User: The target is a HEPN domain-containing protein from Cyanophyceae, possibly a single domain of it: MNKEQHNLLEKASQSLNAAEYLFKGGYNDFAVARAYYTMFYLASAILATEDLRFSKHSAVISFFGKEIIKTGKVPLKFHQYLKKSHDLRNLGDYGMPDAISCEETQTQITNAWEFLKFTQDYLGLNNTE

The starting nanobody, numbered sequentially like the target, is: QVQLQESGGGLVQPGGSLRLSCAASGSISSLLYVGWYRQAPGKQRELVAAIFRLGITNYADSVKGRFTISRDNAKNTVYLQMNSLKPEDTAVYYCTAMKSVFSGDYWGQGTQVTVSS

The predicted pose of the binder on its target:
Amino acid sequence: MNKEQHNLLEKASQSLNAAEYLFKGGYNDFAVARAYYTMFYLASAILATEDLRFSKHSAVISFFGKEIIKTGKVPLKFHQYLKKSHDLRNLGDYGMPDAISCEETQTQITNAWEFLKFTQDYLGLNNTE
Amino acid sequence: QVQLQESGGGLVQPGGSLRLSCAASGSISSLLYVGWYRQAPGKQRELVAAIFRLGITNYADSVKGRFTISRDNAKNTVYLQMNSLKPEDTAVYYCTAMKSVFSGDYWGQGTQVTVSS
Repeated sequence: MNKEQHNLLEKASQSLNAAEYLFKGGYNDFAVARAYYTMFYLASAILATEDLRFSKHSAVISFFGKEIIKTGKVPLKFHQYLKKSHDLRNLGDYGMPDAISCEETQTQITNAWEFLKFTQDYLGLNNTE
Repeated sequence: QVQLQESGGGLVQPGGSLRLSCAASGSISSLLYVGWYRQAPGKQRELVAAIFRLGITNYADSVKGRFTISRDNAKNTVYLQMNSLKPEDTAVYYCTAMKSVFSGDYWGQGTQVTVSS
């Protein structure tokens, strides 16, 4: 794992912590946004393994599906999580107040956690027990 | 750094209940999550339930509605209440924790749960 991937994982971890805090405070729209950014940083860290990096969100999502899922190294569900969370982040940013339920927000946080656990294993960080 | 000790496993009839305990050597309130994985003979280890630092929970689909994860920060202990047990729940159950995304996970030694008539 290189410095770029380390920084992305740190951002993902911090973003996930922020999502949980915002959810407990009743800020579903903000919590969903942080859950999306968790998964965005994780996808970016995985793409960096293939020496791919992008600033545009649409490029990360597209190339994650194209370059990563296609190889069979990463389960399809994580691409689906990333796409869904991106759509929900847009809804929360530009939709009506309270458009995102507590149930949906909790789902996005648990999906981000699953993605984080997978990425930790994918990058070889499960060797101390 | 973190030591985890499971207890509460055993033999139980289908439809029965068990409560697993996982005692941690340090403060569980500082861990990113604590949870339970299980491994049946010939199968890969799979997530059962996890609880985040601020209390959000995650469950495998196969146990939703039957299992409940909870914690007692004062006792540094996490519990898995297992109700309506089925033979397919037979496995070694491992407590696991994450302190940091950069450290590996910590694992207990496991406790056997056997659901059999």

Reply: All structures and effects discussed here come from computation, with no experimental measurement behind them.

User: What does Leu32→Ile + Ser103→Pro do to the nanobody?

Reply: The predicted effect is negative. Originally, Leu32 in CDR1 grazes target Ser13, and the backbone of Ser103 in CDR3 hydrogen-bonds to target Gln120. The mutant cannot be placed reliably. Proline may distort the loop, but either substitution could be responsible.

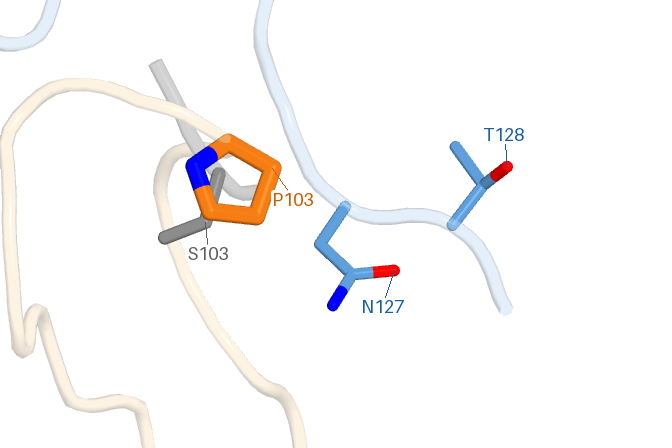
Ser103→Pro near target Asn127 and Thr128, with the old side chain gray, the new one orange and target residues blue. Here and below, any dashes link polar atoms that lie close in one sampled model; the text counts only contacts that most of the models share.

User: What about Phe102→Trp?

Reply: It is predicted to diminish binding sharply. Phe102 in CDR3 rests against target Met1, His6, Leu9 and Glu10, whereas the tryptophan version has no dependable binding geometry. The larger ring may fit this patch poorly.

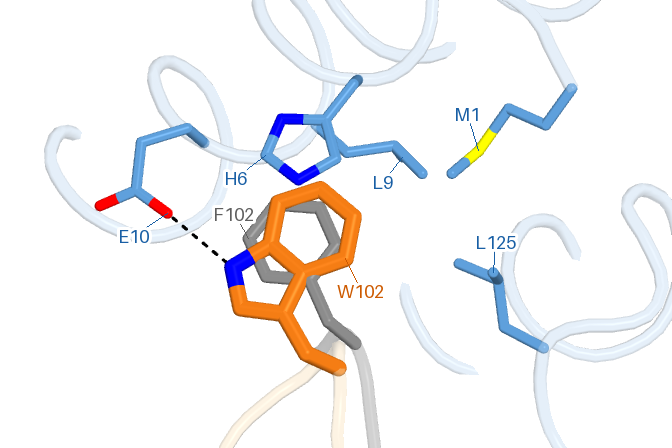
Phe102→Trp with target Met1, His6, Leu9, Glu10 and Leu125.

User: And Asn58→Ile?

Reply: Predicted binding is essentially unchanged, so the starting design remains the current lead. Asn58 in CDR2 touches target Thr110, and isoleucine also reaches Trp113. Nearby binder residues gain contact with target Lys24, but Ile56 leaves target Gln106 and Ile109, and Ser103 loses its hydrogen bond. These changes may cancel out.

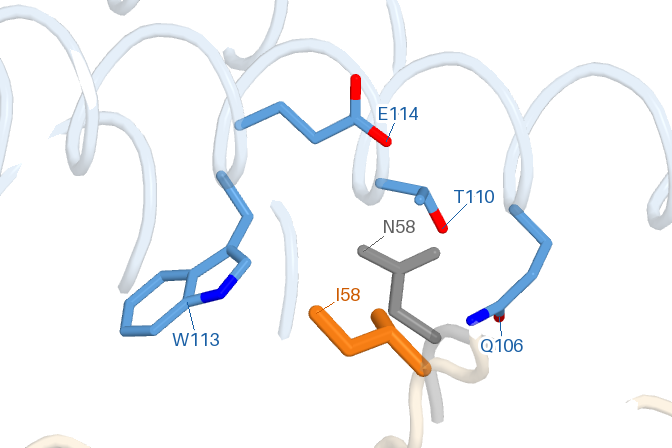
Asn58→Ile with target Gln106, Thr110, Trp113 and Glu114.

User: How does Gly55→Asn + Ile56→Gln fare?

Reply: This pair has a negative predicted effect. In CDR2, the Gly55 backbone hydrogen-bonds to target Glu20, while Ile56 nestles among target Glu20, Phe23, Gln106 and Ile109. The mutant binds in another orientation in the model, with neither new residue in steady contact. Losing glycine's flexibility or isoleucine's hydrophobic surface could explain that.

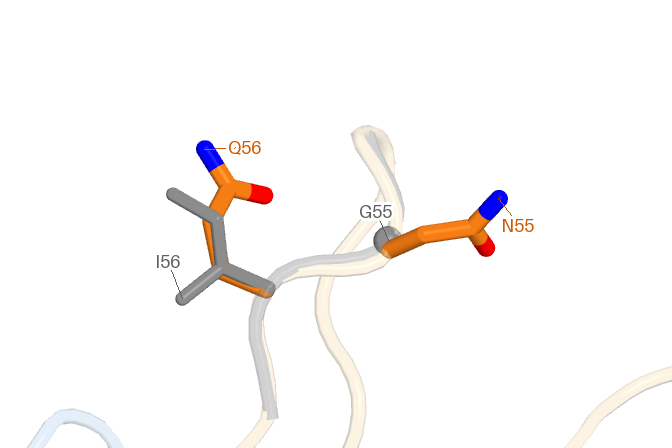
Gly55→Asn + Ile56→Gln, with the earlier binder overlaid on the mutant's pose and no target residue near enough to draw.

User: What happens with Ile56→Leu + Phe102→Tyr?

Reply: Predicted binding is greatly diminished, and no trustworthy complex emerges. Leucine moves the branch point of the side chain facing target Phe23 and Ile109, and tyrosine adds a hydroxyl to the ring beside target Leu9. Both changes are conservative, and their effects cannot be separated.

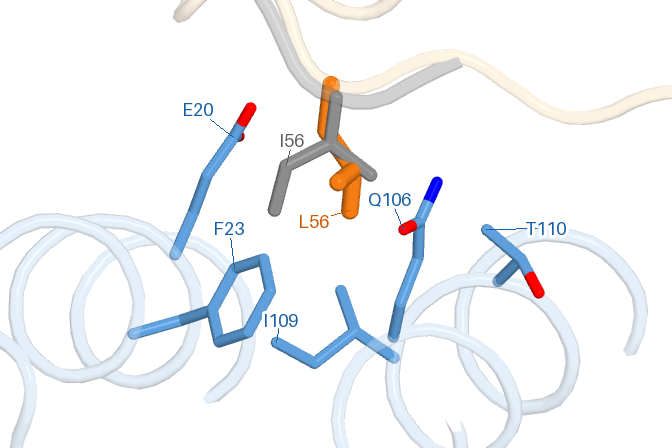
Ile56→Leu with target Glu20, Phe23, Gln106, Ile109 and Thr110.

User: What does Phe52→Tyr do?

Reply: It is predicted to boost binding, and this mutant becomes the current lead. Either ring at this CDR2 position lies against target Trp113. Binder Asn58 gains a hydrogen bond to target Glu114, the Leu54 backbone switches its bond from target Glu20 to Lys24, and Tyr33 loses packing against target Lys117. The hydroxyl makes no evident bond itself, so the benefit may come from a subtle repositioning.

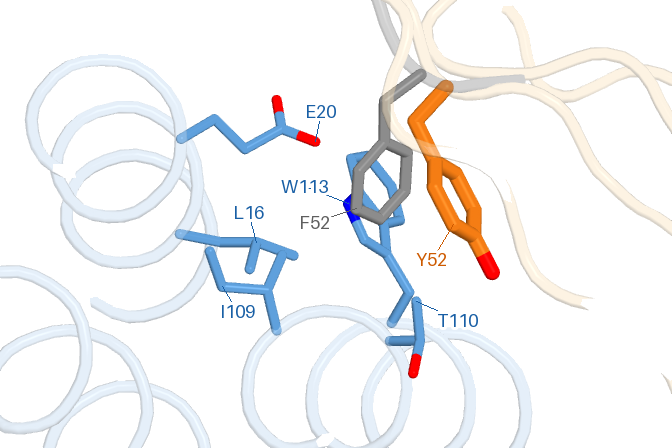
Phe52→Tyr with target Leu16, Glu20, Ile109, Thr110 and Trp113.

User: With Tyr52 in place, what about Val101→Pro?

Reply: Here the predicted effect is negative. Val101 in CDR3 fits against target Leu9, Ser13 and Leu116, and its backbone hydrogen-bonds to Gln120. Proline keeps all but the Leu9 contact, while neighboring Phe102 loses target Met1 and Leu54 loses its bond to target Lys24. Poorer hydrophobic packing may outweigh a new backbone bond from Gly104 to target Asn127.

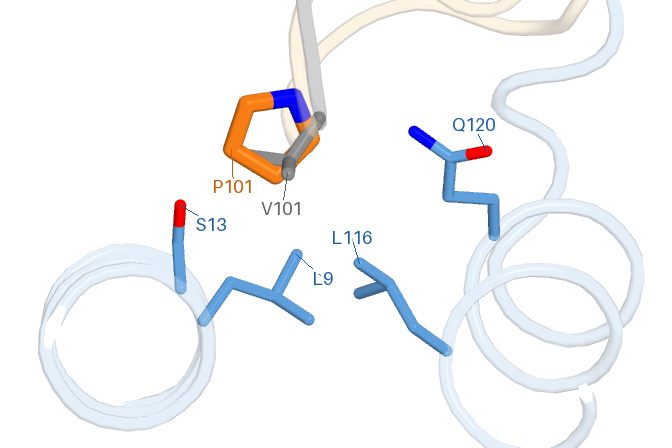
Val101→Pro with target Leu9, Ser13, Leu116 and Gln120.

User: And Met98→Leu + Ser103→Arg?

Reply: The predicted effect is positive, and both substitutions join Tyr52 in the current lead. Met98 in CDR3 only brushes target Trp113, Lys117 and Gln120, and leucine is similarly peripheral. Arg103 gives up serine's backbone bond to Gln120 and lightly touches target Leu125 and Asn127. Binder Tyr33 regains its packing against Lys117, but hydrogen bonds to target Lys24 and Glu114 disappear. The contacts do not readily explain the gain, and neither substitution can be credited alone.

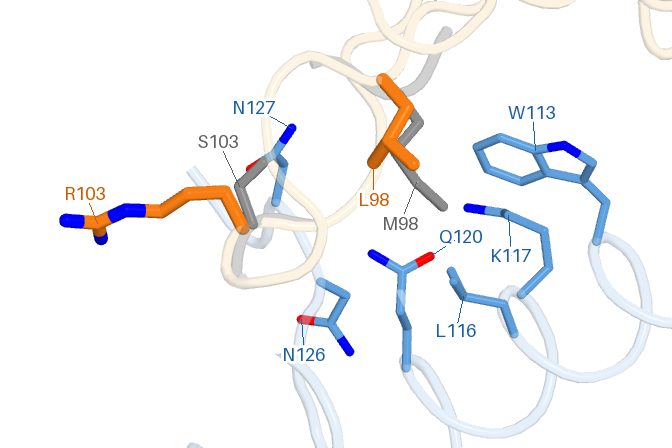
Met98→Leu + Ser103→Arg with target Trp113, Leu116, Lys117, Gln120, Asn126 and Asn127.

User: How does Tyr52→Ala + Arg53→Asn compare with that?

Reply: It is predicted to diminish binding severely, leaving the nanobody without a reliable placement. Alanine removes the ring that meets target Trp113, and asparagine may be too short to reproduce Arg53's hydrogen bond to target Asn17. Either loss could unsettle CDR2.

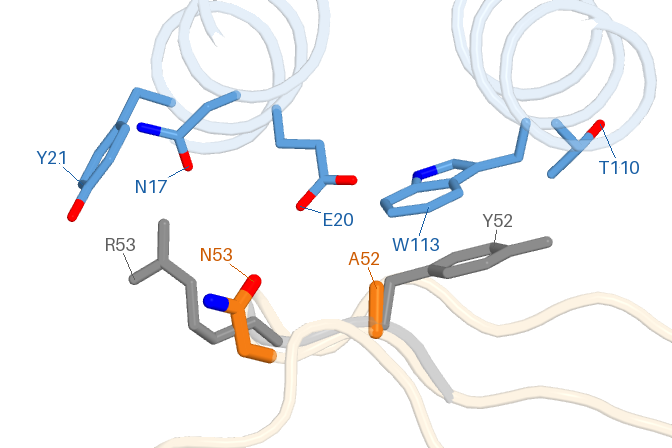
Tyr52→Ala + Arg53→Asn overlaid on the earlier design's pose, with target Asn17, Glu20, Tyr21, Thr110 and Trp113.

User: What about Tyr52→Arg + Val101→Leu?

Reply: The predicted effect is strongly negative. Arg52 still touches target Trp113 and adds a salt bridge to Glu20. Leu101 keeps target Leu9 and Leu116 but trades Ser13 for side-chain contact with Gln120. Despite new backbone bonds elsewhere, binder Ile56 and Thr57 both lose target Gln106, suggesting that CDR2 sits less well.

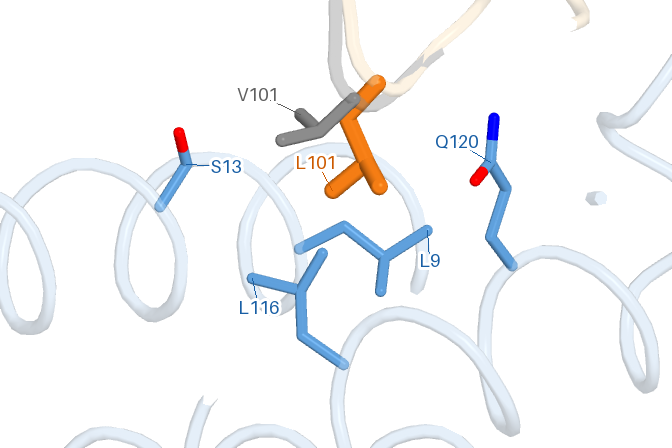
Val101→Leu with target Leu9, Ser13, Leu116 and Gln120.

User: What does Leu32→Glu do?

Reply: Binding is predicted to diminish greatly. In the current lead, Leu32 lies against target Trp113, and with glutamate the complex cannot be modelled with confidence. Putting a charge beside that aromatic ring probably costs hydration while sacrificing hydrophobic contact.

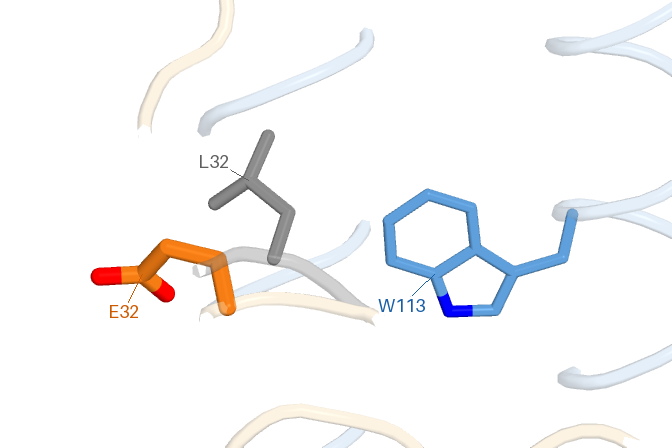
Leu32→Glu overlaid on the earlier design's pose, with target Trp113.

User: And Tyr52→Ile + Ile56→Leu?

Reply: Together they have a large negative predicted effect. Ile52 keeps target Trp113 and adds Thr110, but Leu56 retains only Phe23 and Gln106, losing Glu20 and Ile109. Binder Arg53 gains a salt bridge to target Glu20, while Tyr33 loses its hydrogen bond to target Lys117. Side-chain shape seems to matter here, beyond hydrophobicity alone.

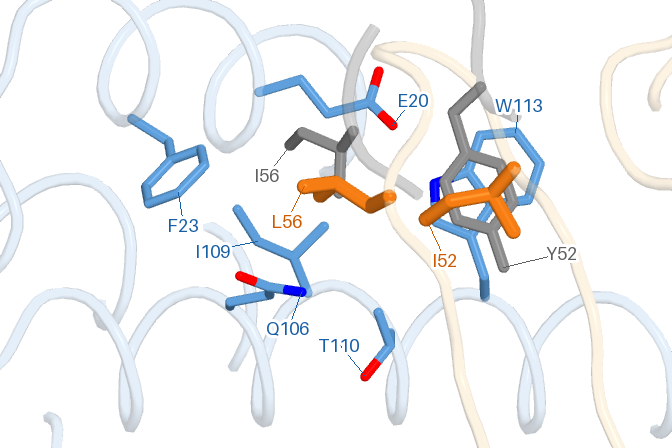
Tyr52→Ile + Ile56→Leu with target Glu20, Phe23, Gln106, Ile109, Thr110 and Trp113.

User: How does Arg103→Lys fare?

Reply: The predicted effect is neutral, and the current lead keeps arginine. Its faint contacts with target Leu125 and Asn127 give way to a backbone hydrogen bond from Lys103 to target Gln120. The two positively charged side chains appear interchangeable.

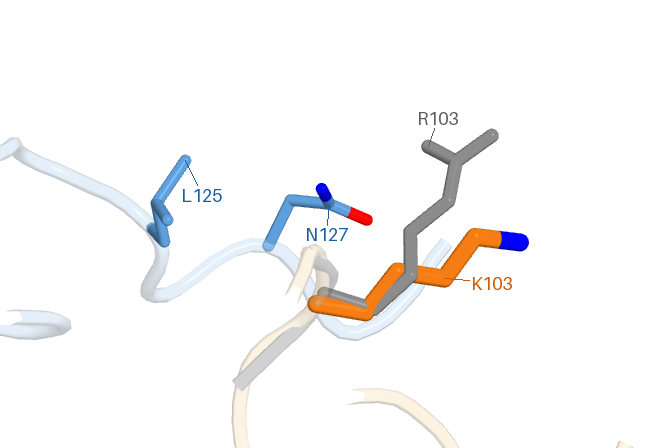
Arg103→Lys with target Leu125 and Asn127.

User: What happens with Tyr33→Glu + Phe102→Tyr?

Reply: This mutant is predicted to diminish binding. Tyr33 in CDR1 lies against target Trp113 and Lys117 and hydrogen-bonds to the lysine, whereas glutamate offers only a salt bridge to it. Tyr102 gains a hydrogen bond to target Glu10 but loses Met1 and Leu9, and binder Val101 also loses Leu9. The new polar bonds apparently do not repay the lost packing.

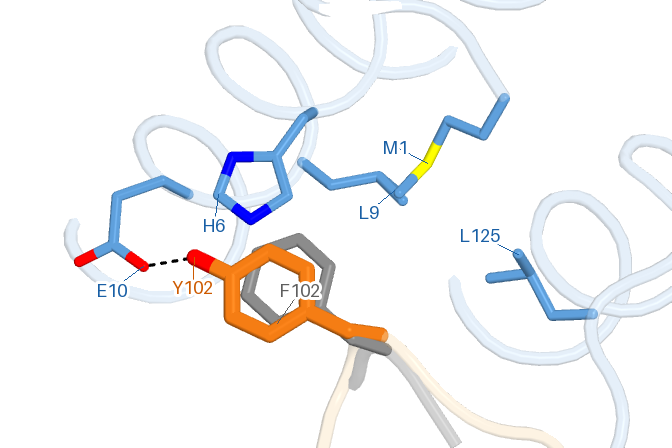
Phe102→Tyr with target Met1, His6, Leu9, Glu10 and Leu125.

User: What about Val101→Ser?

Reply: Its predicted effect is strongly negative, with no dependable arrangement on the target. Serine is smaller and polar, so it probably cannot replace valine's hydrophobic contact with target Leu9 and Leu116.

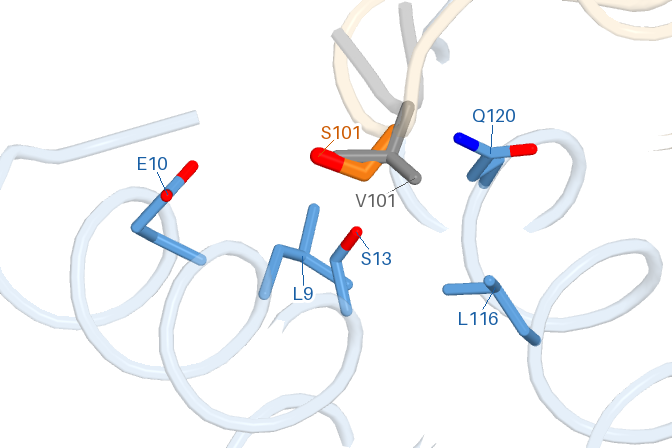
Val101→Ser with target Leu9, Glu10, Ser13, Leu116 and Gln120.

User: And Val101→Gly?

Reply: Glycine is also predicted to diminish binding sharply, and the nanobody's position is again uncertain. A backbone bond to target Gln120 remains chemically possible, so this result, like serine's, points to valine's side chain filling the space by target Leu9 and Leu116.

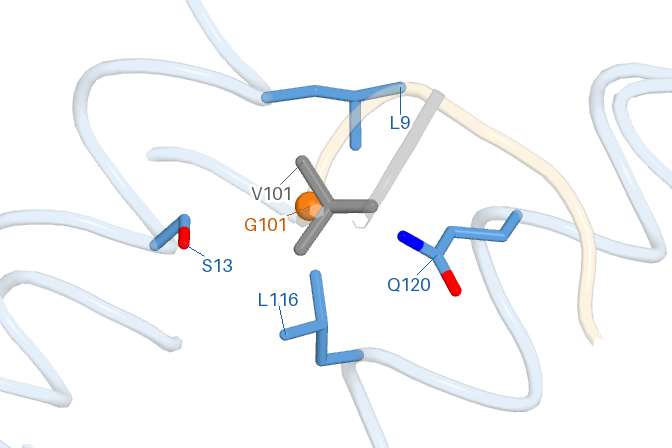
Val101→Gly with target Leu9, Ser13, Leu116 and Gln120.

User: What does Tyr33→Glu + Tyr52→Met do?

Reply: The predicted effect is very negative. Glu33 touches target Trp113 and forms a salt bridge to Lys117, while Met52 keeps Trp113 and adds target Glu20 and Ile109. The contacts alone do not explain the drop, though flexible chains may complement the tryptophan less well than the rings they replace.

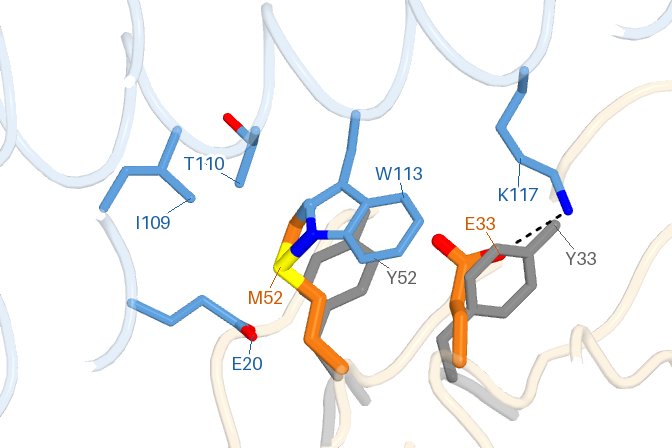
Tyr33→Glu + Tyr52→Met with target Glu20, Ile109, Thr110, Trp113 and Lys117.

User: Which design comes out best overall?

Reply: The one carrying Phe52→Tyr + Met98→Leu + Ser103→Arg. It is predicted to bind far better than the starting nanobody, with moderate confidence in the modelled interface.

Its sequence is: QVQLQESGGGLVQPGGSLRLSCAASGSISSLLYVGWYRQAPGKQRELVAAIYRLGITNYADSVKGRFTISRDNAKNTVYLQMNSLKPEDTAVYYCTALKSVFRGDYWGQGTQVTVSS

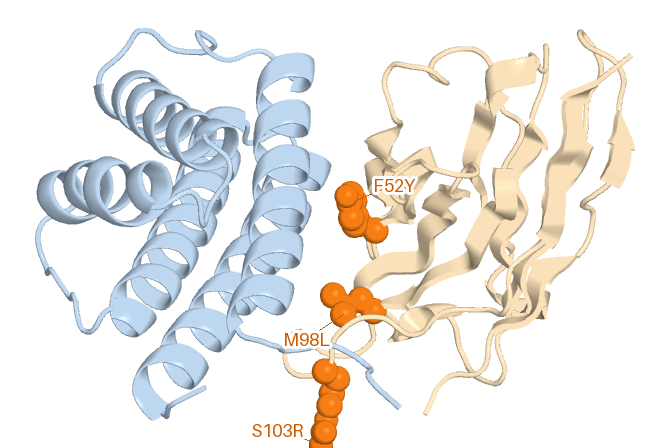
The whole final complex, with the target pale blue, the binder pale orange and side chains that differ from the start as orange spheres.

User: What does this target want from a binder?

Reply: The predictions favor close hydrophobic and aromatic contact with its helices. Target Trp113 is met by binder Leu32, Tyr33 and Tyr52. Position 32 prefers leucine to a negative charge, and position 52 prefers tyrosine to phenylalanine. Every mutant that removes the ring at 33 or 52 fares worse, although each carries another substitution.

In CDR3, the predictions favor valine's compact, branched side chain at 101, against target Leu9 and Leu116, and phenylalanine at 102, beside target Met1, His6, Leu9 and Glu10. In CDR2, Ile56 suits the patch around target Phe23 and Ile109, though its replacements also appear only in pairs. Polar support comes from binder Arg53 to target Asn17, the Thr57 and Val101 backbones to target Gln106 and Gln120, and Tyr33 and Asp105 to target Lys117. Leu98 with Arg103 is favored as a pair, while lysine at 103 and isoleucine at 58 are tolerated.

The predictions argue against serine, glycine or proline at 101, tryptophan at 102, glutamate at 32, and giving up a well-fitted ring for a new salt bridge.